The target is a DKNYY domain-containing protein from Bacteroidales, possibly just one domain of it: FTLLGRGYAKDNFRVFYKGQKIDGATASSFTLLGRGYAKDNFRVFYKGMKIENAASSSFVVLDNGYAKDTFNTYYKGRKI

The starting binder is an antibody Fv: VH: EVQLLESGGGLVQPGGSLRLTCATSGFTFSDAYMSWVRQAPGKGLEWVSSYDVDDDKAYYADSVKGRFTISRDNSKSTLSLHMNSLRAEDSALYFCAKIDETSERLGSFSSWGQGTLVTVSS VL: DIQMTQSPSTLSASVGDRVTITCRASQSVGYYLAWYQQKPGKAPKLLIYTVSKLESGVPSRFSGSGSGTEFTLTISSLQPDDFATYYCQHGLDFPATFGQGTKVEIK

The predicted pose of the binder on its target:
Amino acid sequence: FTLLGRGYAKDNFRVFYKGQKIDGATASSFTLLGRGYAKDNFRVFYKGMKIENAASSSFVVLDNGYAKDTFNTYYKGRKI
Amino acid sequence: EVQLLESGGGLVQPGGSLRLTCATSGFTFSDAYMSWVRQAPGKGLEWVSSYDVDDDKAYYADSVKGRFTISRDNSKSTLSLHMNSLRAEDSALYFCAKIDETSERLGSFSSWGQGTLVTVSS
Amino acid sequence: DIQMTQSPSTLSASVGDRVTITCRASQSVGYYLAWYQQKPGKAPKLLIYTVSKLESGVPSRFSGSGSGTEFTLTISSLQPDDFATYYCQHGLDFPATFGQGTKVEIK
């Protein structure tokens, strides 16, 4: 059981945010991005909640609460 | 350009109180992670407190919990540290710093003020 | 809390020497590792972020490496401007603790 920081933790198989299991997260590739964001190889999460249709491979966190992938910009976990 | 300017340091007696202020410019203060870091004379850097804007939560070093309070005034873009029950070991240069929480910088202290000196002595 | 331990505490070196400073974390910090340079009477200056990335304006003689719990700062050929105190810091979570510092002094 490993604390990842910023409310995230994992074991070999499961990922948690503030004690709640994140369904569908892949523990082996799970990494923090900052500002409440995290990702695995397939999905992006904000504060433990999956962001629908976010592109994990290109997702980056920017200044001032923004994030982006190749196709979209996000603010505090929501596509804008 | 990011600018941070601390003020409010001075000489205070043990048990006294002091309010430090950090005036900021060059970034959106209301969305920024801000911190106080101190350095006692001849000693290393010690993290004191940070404000996490995403959780709206303050964090403190064990050495200052219950005595210090970090606060923000978004309308004036200022960070404050309210210090109570001051002790001799709180004597230090207090830096205001901005944390860069982007994917590029991963929680580094990207910008620092020049510090304000607090001396606690009888 | 994550403890950051630097070694050595003080290092004496000559201009032109290769200098290596080590930082160890009490648990993995991933890539959330930065290095700072501080000269007397000055604020710390961010030198390296994300383990190995040089901050703008930092000379290429500085490099960072490591992963997980073990990290190094290397100065390939020490210059007069490099005599300073160096700190590592993790940014993984709060408390965002610093190493105790390594003072690099002229021999």

Residues are numbered sequentially along each chain, not by an antibody scheme. Binder residues carry the prefix VH or VL, and residues without one belong to the target.

The site combines strands and loops. The strands offer a largely hydrophobic surface, including L4, G5, L32, L33, G34, V60, V61 and L62, along with Y17 and Y46. The loops are rich in positive charge, from R6, K18, R35, K47 and K76, and also hold the acidic D63. Every structure and outcome below is computed, and none has been measured in a laboratory. The starting binder is the first running best.

## Design 1: VL Y32F

VL Y32, in CDR-L1, rests against L32, and phenylalanine removes only its hydroxyl. The substitution is predicted to be harmless but brings no gain, so the running best stays.

The ring still meets L32, which suggests that the hydroxyl adds little to this hydrophobic contact. Elsewhere, the salt bridge from VH K98 to D63 disappears at no apparent cost.

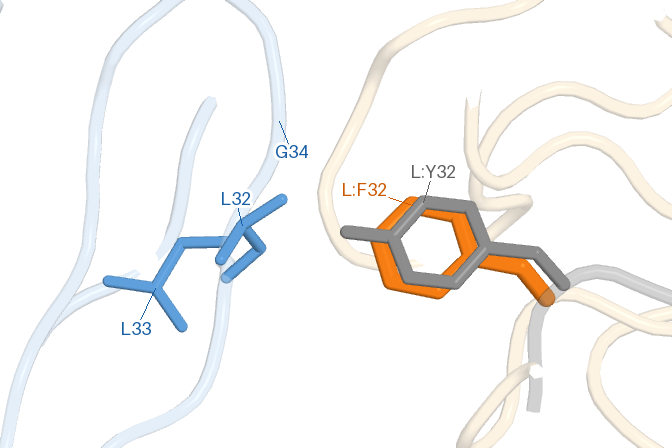
VL Y32F beside L32, L33 and G34, with the old side chain in gray, the new one in orange and target residues in blue. Throughout, dashed lines are the polar contacts of just the one model drawn; the text counts only contacts that most of the models share.

## Design 2: VH D55E

VH D55, in CDR-H2, forms salt bridges with K18 and K47. Glutamate carries the same charge on a side chain one carbon longer. The result is a poorer predicted binder and is set aside.

VH E55 pairs with K18 but no longer with K47. The shorter aspartate probably places its carboxylate better among these lysines, so preserving a charge need not preserve its contribution.

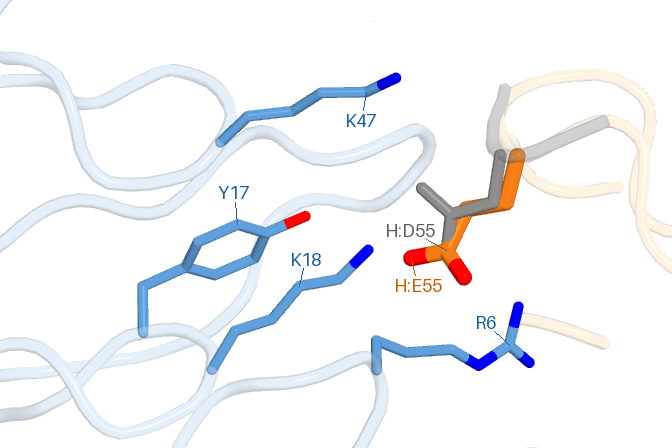
VH D55E with R6, Y17, K18 and K47.

## Design 3: VH S103L

VH S103, in CDR-H3, hydrogen bonds through its hydroxyl to the backbone of L33 and V61, while its own backbone also bonds to that of V61. Putting leucine here is predicted to diminish binding greatly, and serine stays.

The variant cannot be placed reliably on the target, so its contacts are unknown. Leucine might seem suited to such hydrophobic neighbours, but serine engages their polar backbone. A bulkier side chain with no hydroxyl would give up those side-chain bonds and may crowd the strands.

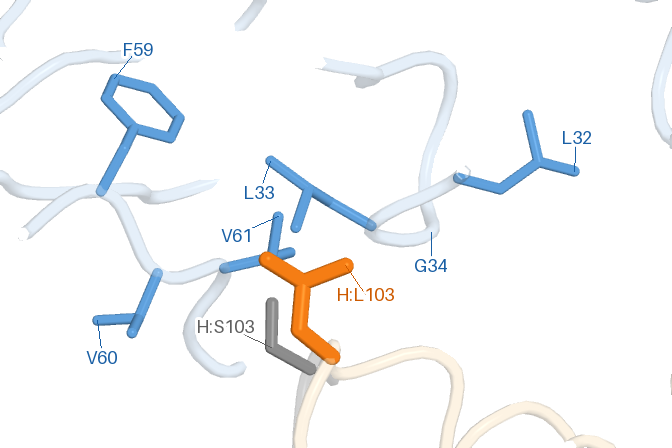
VH S103L, overlaid on the running best's pose, with L32, L33, G34, F59, V60 and V61.

## Design 4: VH Y33S

The ring of VH Y33, in CDR-H1, lies against R35. Shrinking it to serine is predicted to be harmful, and the substitution is dropped.

VH S33 makes no consistent contact with the target. VH D52 gains a salt bridge to R6, but VH D55 loses its pairing with K18 and K47. An aromatic ring offers arginine a broad surface to lie on, which serine is probably too small to replace.

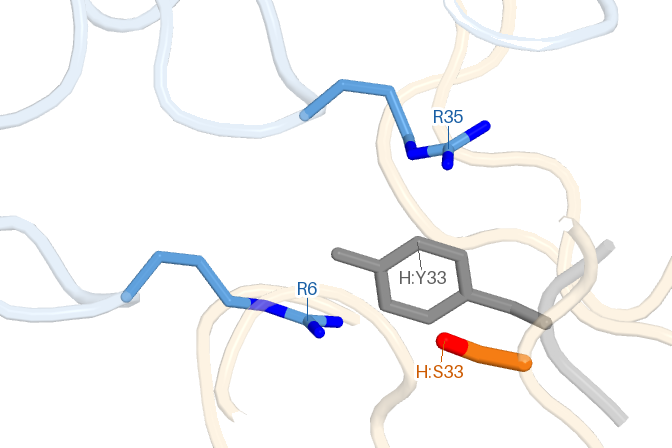
VH Y33S with R6 and R35.

## Design 5: VH D54E

VH D54, in CDR-H2, sits against R35, forms a salt bridge with it, and hydrogen bonds through its backbone to K47. Lengthening it to glutamate gives a better predicted binder, which becomes the running best.

VH E54 still touches R35 and keeps the bond to K47, but its salt bridge now goes to K76, and it also contacts and hydrogen bonds to Y46. The extra reach probably brings these new partners into range. CDR-H3 adjusts as well: VH E101 gains contact with G34 and a backbone hydrogen bond to R35, while VH S103 settles against L33 and loses its hydroxyl bond to that residue.

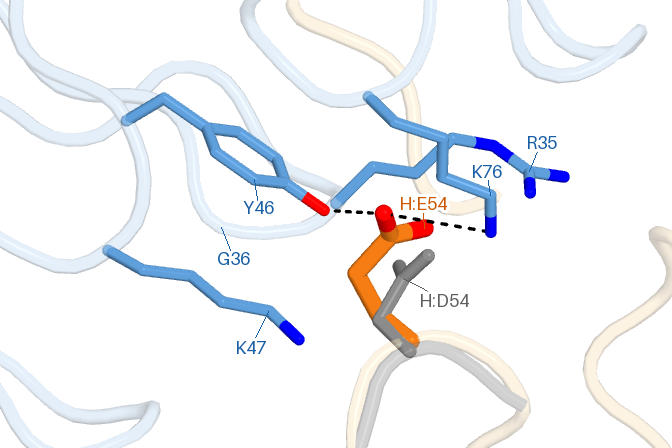
VH D54E with R35, G36, Y46, K47 and K76.

## Design 6: VH S103H

In the running best, VH S103 pairs backbone to backbone with L33 and V61, touches L33, and directs its hydroxyl to the V61 backbone. Histidine in its place is predicted to diminish binding and is not kept.

VH H103 holds on to L33 and adds a hydrogen bond to the L32 backbone, but lets go of V61. Other contacts shift, including a new salt bridge from VH E54 to R35. The likely cost is the broken link between the two strands, though histidine's own hydrogen bonding may soften it.

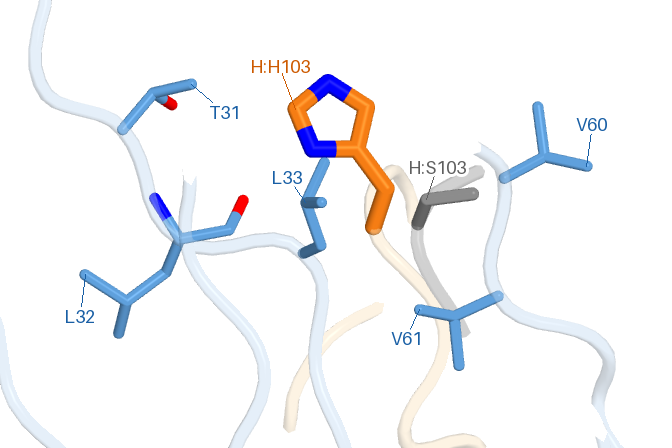
VH S103H with T31, L32, L33, V60 and V61.

## Design 7: VH T102S

VH T102, in CDR-H3, lies against L62 and D63. Serine retains its hydroxyl and removes its methyl group. This is predicted to boost binding, and the running best now carries VH D54E/T102S.

VH S102 touches the same residues, so its own contacts do not explain the gain. Around it, VH D31 comes against Y75, VH D100 meets D63, and the backbone hydrogen bond of VH E101 moves from R35 to D63. Contacts from VH E101 to G34 and from VL L92 to L4 drop away. Removing the branch may let the loop settle closer to D63.

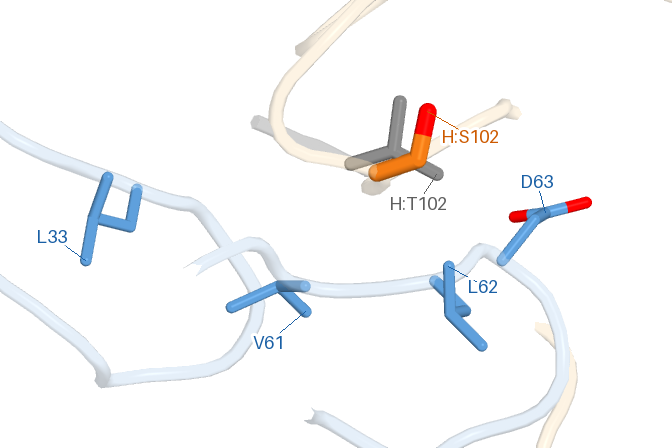
VH T102S with L33, V61, L62 and D63.

## Design 8: VH L106E

VH L106, in CDR-H3, only grazes L32 and G34. Exchanging it for glutamate makes a far poorer predicted binder, so leucine remains.

No dependable bound arrangement emerges, and leucine's light contacts hardly account for so large an effect. It may support the shape of CDR-H3, or a charge may be costly beside this hydrophobic strand. The target's many basic residues evidently do not make an acid welcome everywhere.

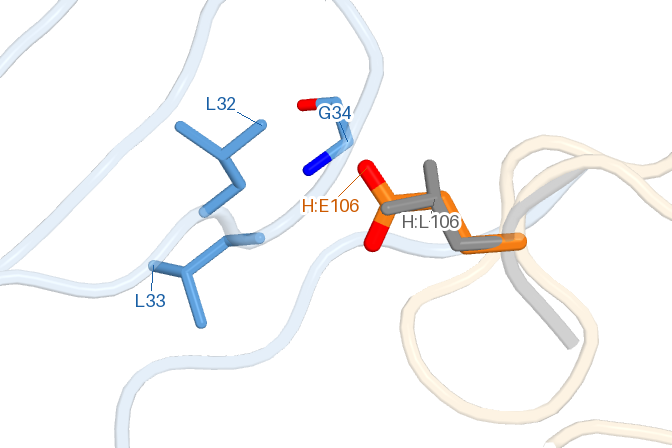
VH L106E, overlaid on the running best's pose, with L32, L33 and G34.

## Design 9: VH E101Y

VH E101, in CDR-H3, forms a salt bridge with R6, leans on R35 and bonds through its backbone to D63. A tyrosine here is predicted to be harmful and is not carried forward.

VH Y101 retains only the R35 contact. R6 also loses its hydrogen bond to the VL G91 backbone, though it gains contact with VL D93. Glutamate probably helps position R6 between VH and VL, a job for which a neutral ring is less suited.

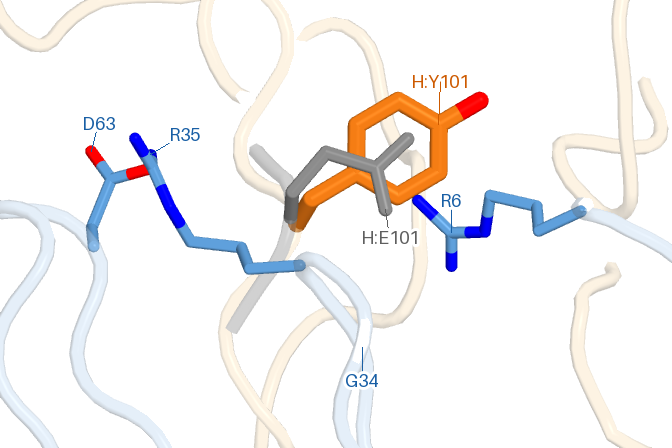
VH E101Y with R6, G34, R35 and D63.

## Design 10: VH S103A

VH S103 now bonds to the backbone of L33 and V61 through both its hydroxyl and its own backbone, and nestles against L33 and V60. Alanine removes just the hydroxyl. Predicted binding falls sharply, and the running best is unchanged.

VH A103 keeps the backbone pairing and the L33 contact, but the side-chain hydrogen bonds and the V60 contact are gone, and VH D31 no longer rests on Y75. Together with leucine and histidine, this suggests that the position needs small size and a hydroxyl at once.

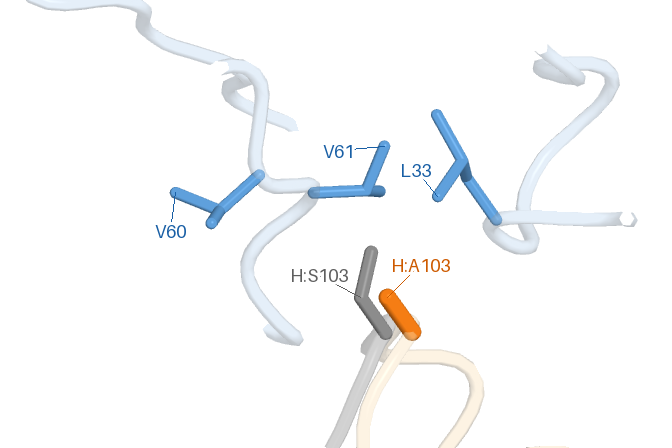
VH S103A with L33, V60 and V61.

## Design 11: VH D31S

VH D31, in CDR-H1, hydrogen bonds through its backbone to R35, and both touches and hydrogen bonds to Y75. With serine here, predicted binding is about the same, so the running best keeps aspartate.

VH S31 preserves the bond to R35 and trades Y75 for a hydrogen bond to the N64 backbone. Meanwhile, VL L92 regains L4 and VL D93 forms a salt bridge with R6. The position may be tolerant because its backbone does part of the work and either small polar side chain finds a partner.

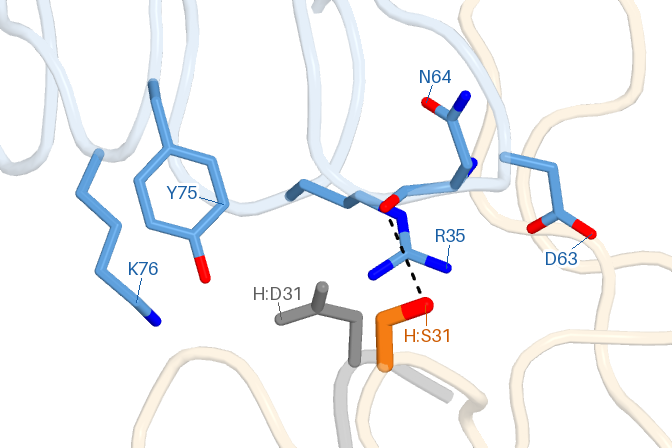
VH D31S with R35, D63, N64, Y75 and K76.

## Design 12: VH D55Y

In the running best, the salt bridge of VH D55 is to K18 alone. Tyrosine replaces the charge with a large ring. The design is a poorer predicted binder and is discarded.

VH Y55 hydrogen bonds to Y17 and lies against Y17 and K47, but the K18 salt bridge is lost and VH E101 leaves R35. The new contacts apparently do not repay these losses. As with glutamate at this position, the result points to a preference for a short acid.

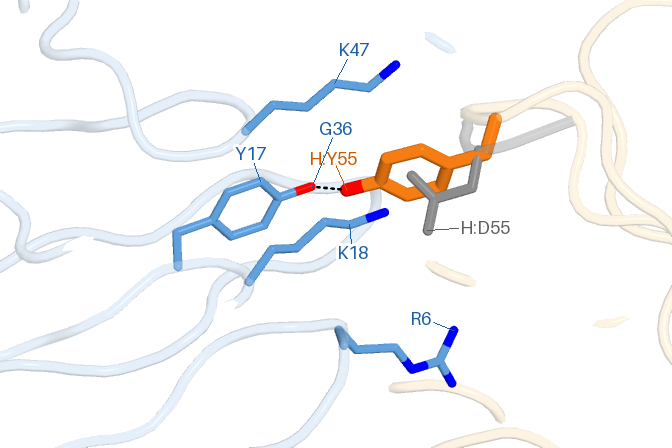
VH D55Y with R6, Y17, K18, G36 and K47.

## Design 13: VH Y33A

VH Y33 still rests on R35, and alanine cuts it back to a methyl group. The substitution is predicted to be very harmful, so tyrosine stays.

VH A33 has no lasting contact with the target. VH D31 also stops resting on Y75, and VH E54 loses its salt bridge to K76. Both small replacements disturb neighbouring contacts, suggesting that the ring helps organize CDR-H1 and CDR-H2 as well as supporting R35.

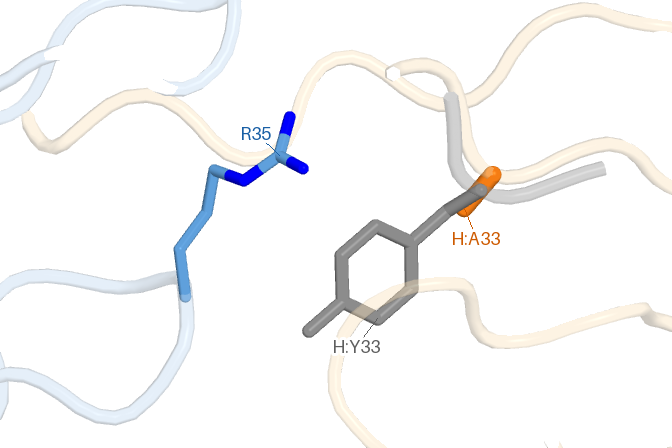
VH Y33A with R35.

## Design 14: VL D93T

VL D93, in CDR-L3, lies over G5 and hydrogen bonds to the R6 backbone. Changing it to threonine is predicted to diminish binding, and aspartate is retained.

VL T93 does not engage the target consistently. VH E54 also loses K76, and VH E101 loses R35. A carboxylate is a good acceptor for a backbone amide, and the neutral, branched threonine probably cannot reproduce that geometry.

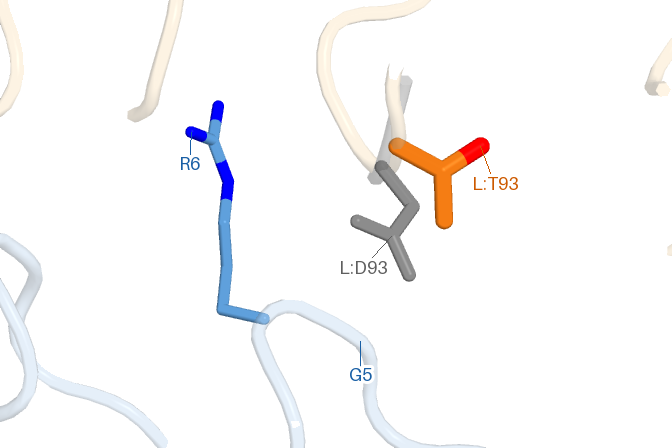
VL D93T with G5 and R6.

## Design 15: VH E54F

VH E54 touches R35, hydrogen bonds to Y46, bonds through its backbone to K47 and forms a salt bridge with K76. Phenylalanine at this position yields a poorer predicted binder, leaving glutamate in place.

The ring spreads across R35, G36, Y46 and K47, but makes none of the polar bonds. Farther off, VH D31 stops resting on Y75 and the VH S103 hydroxyl loses L33. There seems to be room for a ring, but a carboxylate that reaches Y46 and K76 is probably worth more.

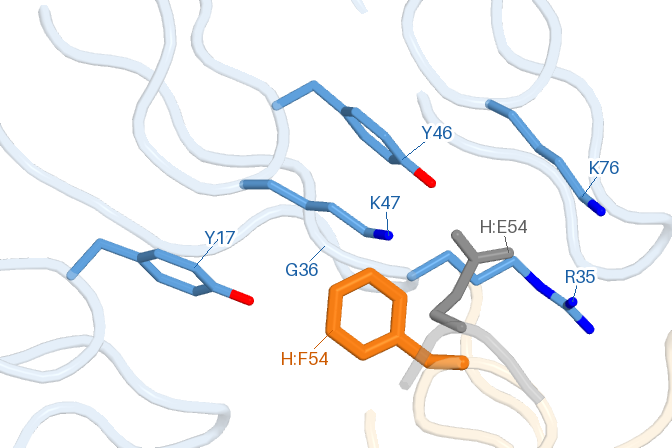
VH E54F with Y17, R35, G36, Y46, K47 and K76.

## Design 16: VH K98H

VH K98, at the base of CDR-H3, forms a salt bridge with D63. Histidine is shorter and mostly uncharged at neutral pH. It is predicted to diminish binding severely and is not adopted.

VH H98 makes a hydrogen bond to D63 in place of the salt bridge, and VH D31 no longer lies against Y75. Lysine may offset the repulsion between D63 and the nearby VH D100. Since design 1 loses the salt bridge without penalty, the presence of a positive charge may matter more than the exact pairing.

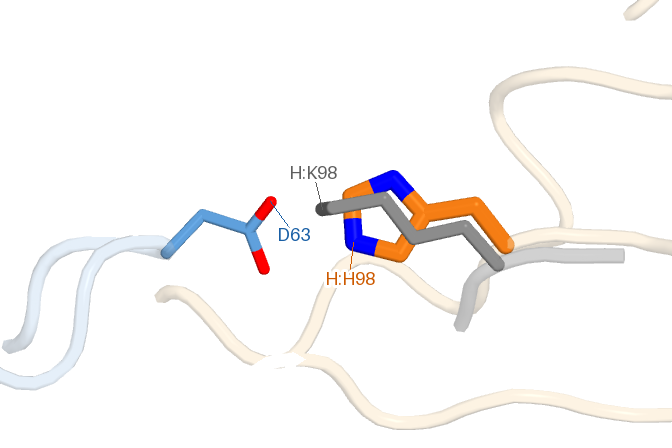
VH K98H with D63.

## What this target wants

The overall best is design 7, which carries VH D54E/T102S. It is a far better predicted binder than the start, and its interface is modelled with confidence.

Its sequence is: VH: EVQLLESGGGLVQPGGSLRLTCATSGFTFSDAYMSWVRQAPGKGLEWVSSYDVEDDKAYYADSVKGRFTISRDNSKSTLSLHMNSLRAEDSALYFCAKIDESSERLGSFSSWGQGTLVTVSS VL: DIQMTQSPSTLSASVGDRVTITCRASQSVGYYLAWYQQKPGKAPKLLIYTVSKLESGVPSRFSGSGSGTEFTLTISSLQPDDFATYYCQHGLDFPATFGQGTKVEIK

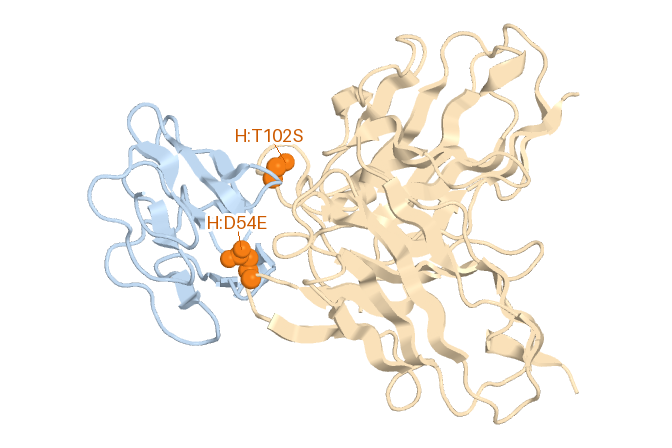
The whole final complex, with the target in pale blue, the binder in pale orange and the side chains of VH D54E/T102S as orange spheres.

Against the strands, the predictions favor small hydroxyl-bearing residues in CDR-H3. VH S103 links the backbones of L33 and V61, and serine is preferred over threonine at VH 102. Nearby, they favor keeping leucine at VH 106 and a positive lysine at VH 98, facing D63.

Around the basic loops, they favor acids of suitable length: glutamate at VH 54 for Y46 and K76, aspartate at VH 55 for K18, glutamate at VH 101 for R6, and aspartate at VL 93 for the R6 backbone. R35 is best served by keeping the ring of VH Y33. There is some freedom at VH 31, which accepts serine, and at VL 32, which accepts phenylalanine.

The predictions argue against trading the acids at VH 54, 55 and 101 for aromatic rings, even when a ring finds more surface to touch. They argue most strongly against a nonpolar side chain at VH 103, alanine at VH 33, glutamate at VH 106 and histidine at VH 98.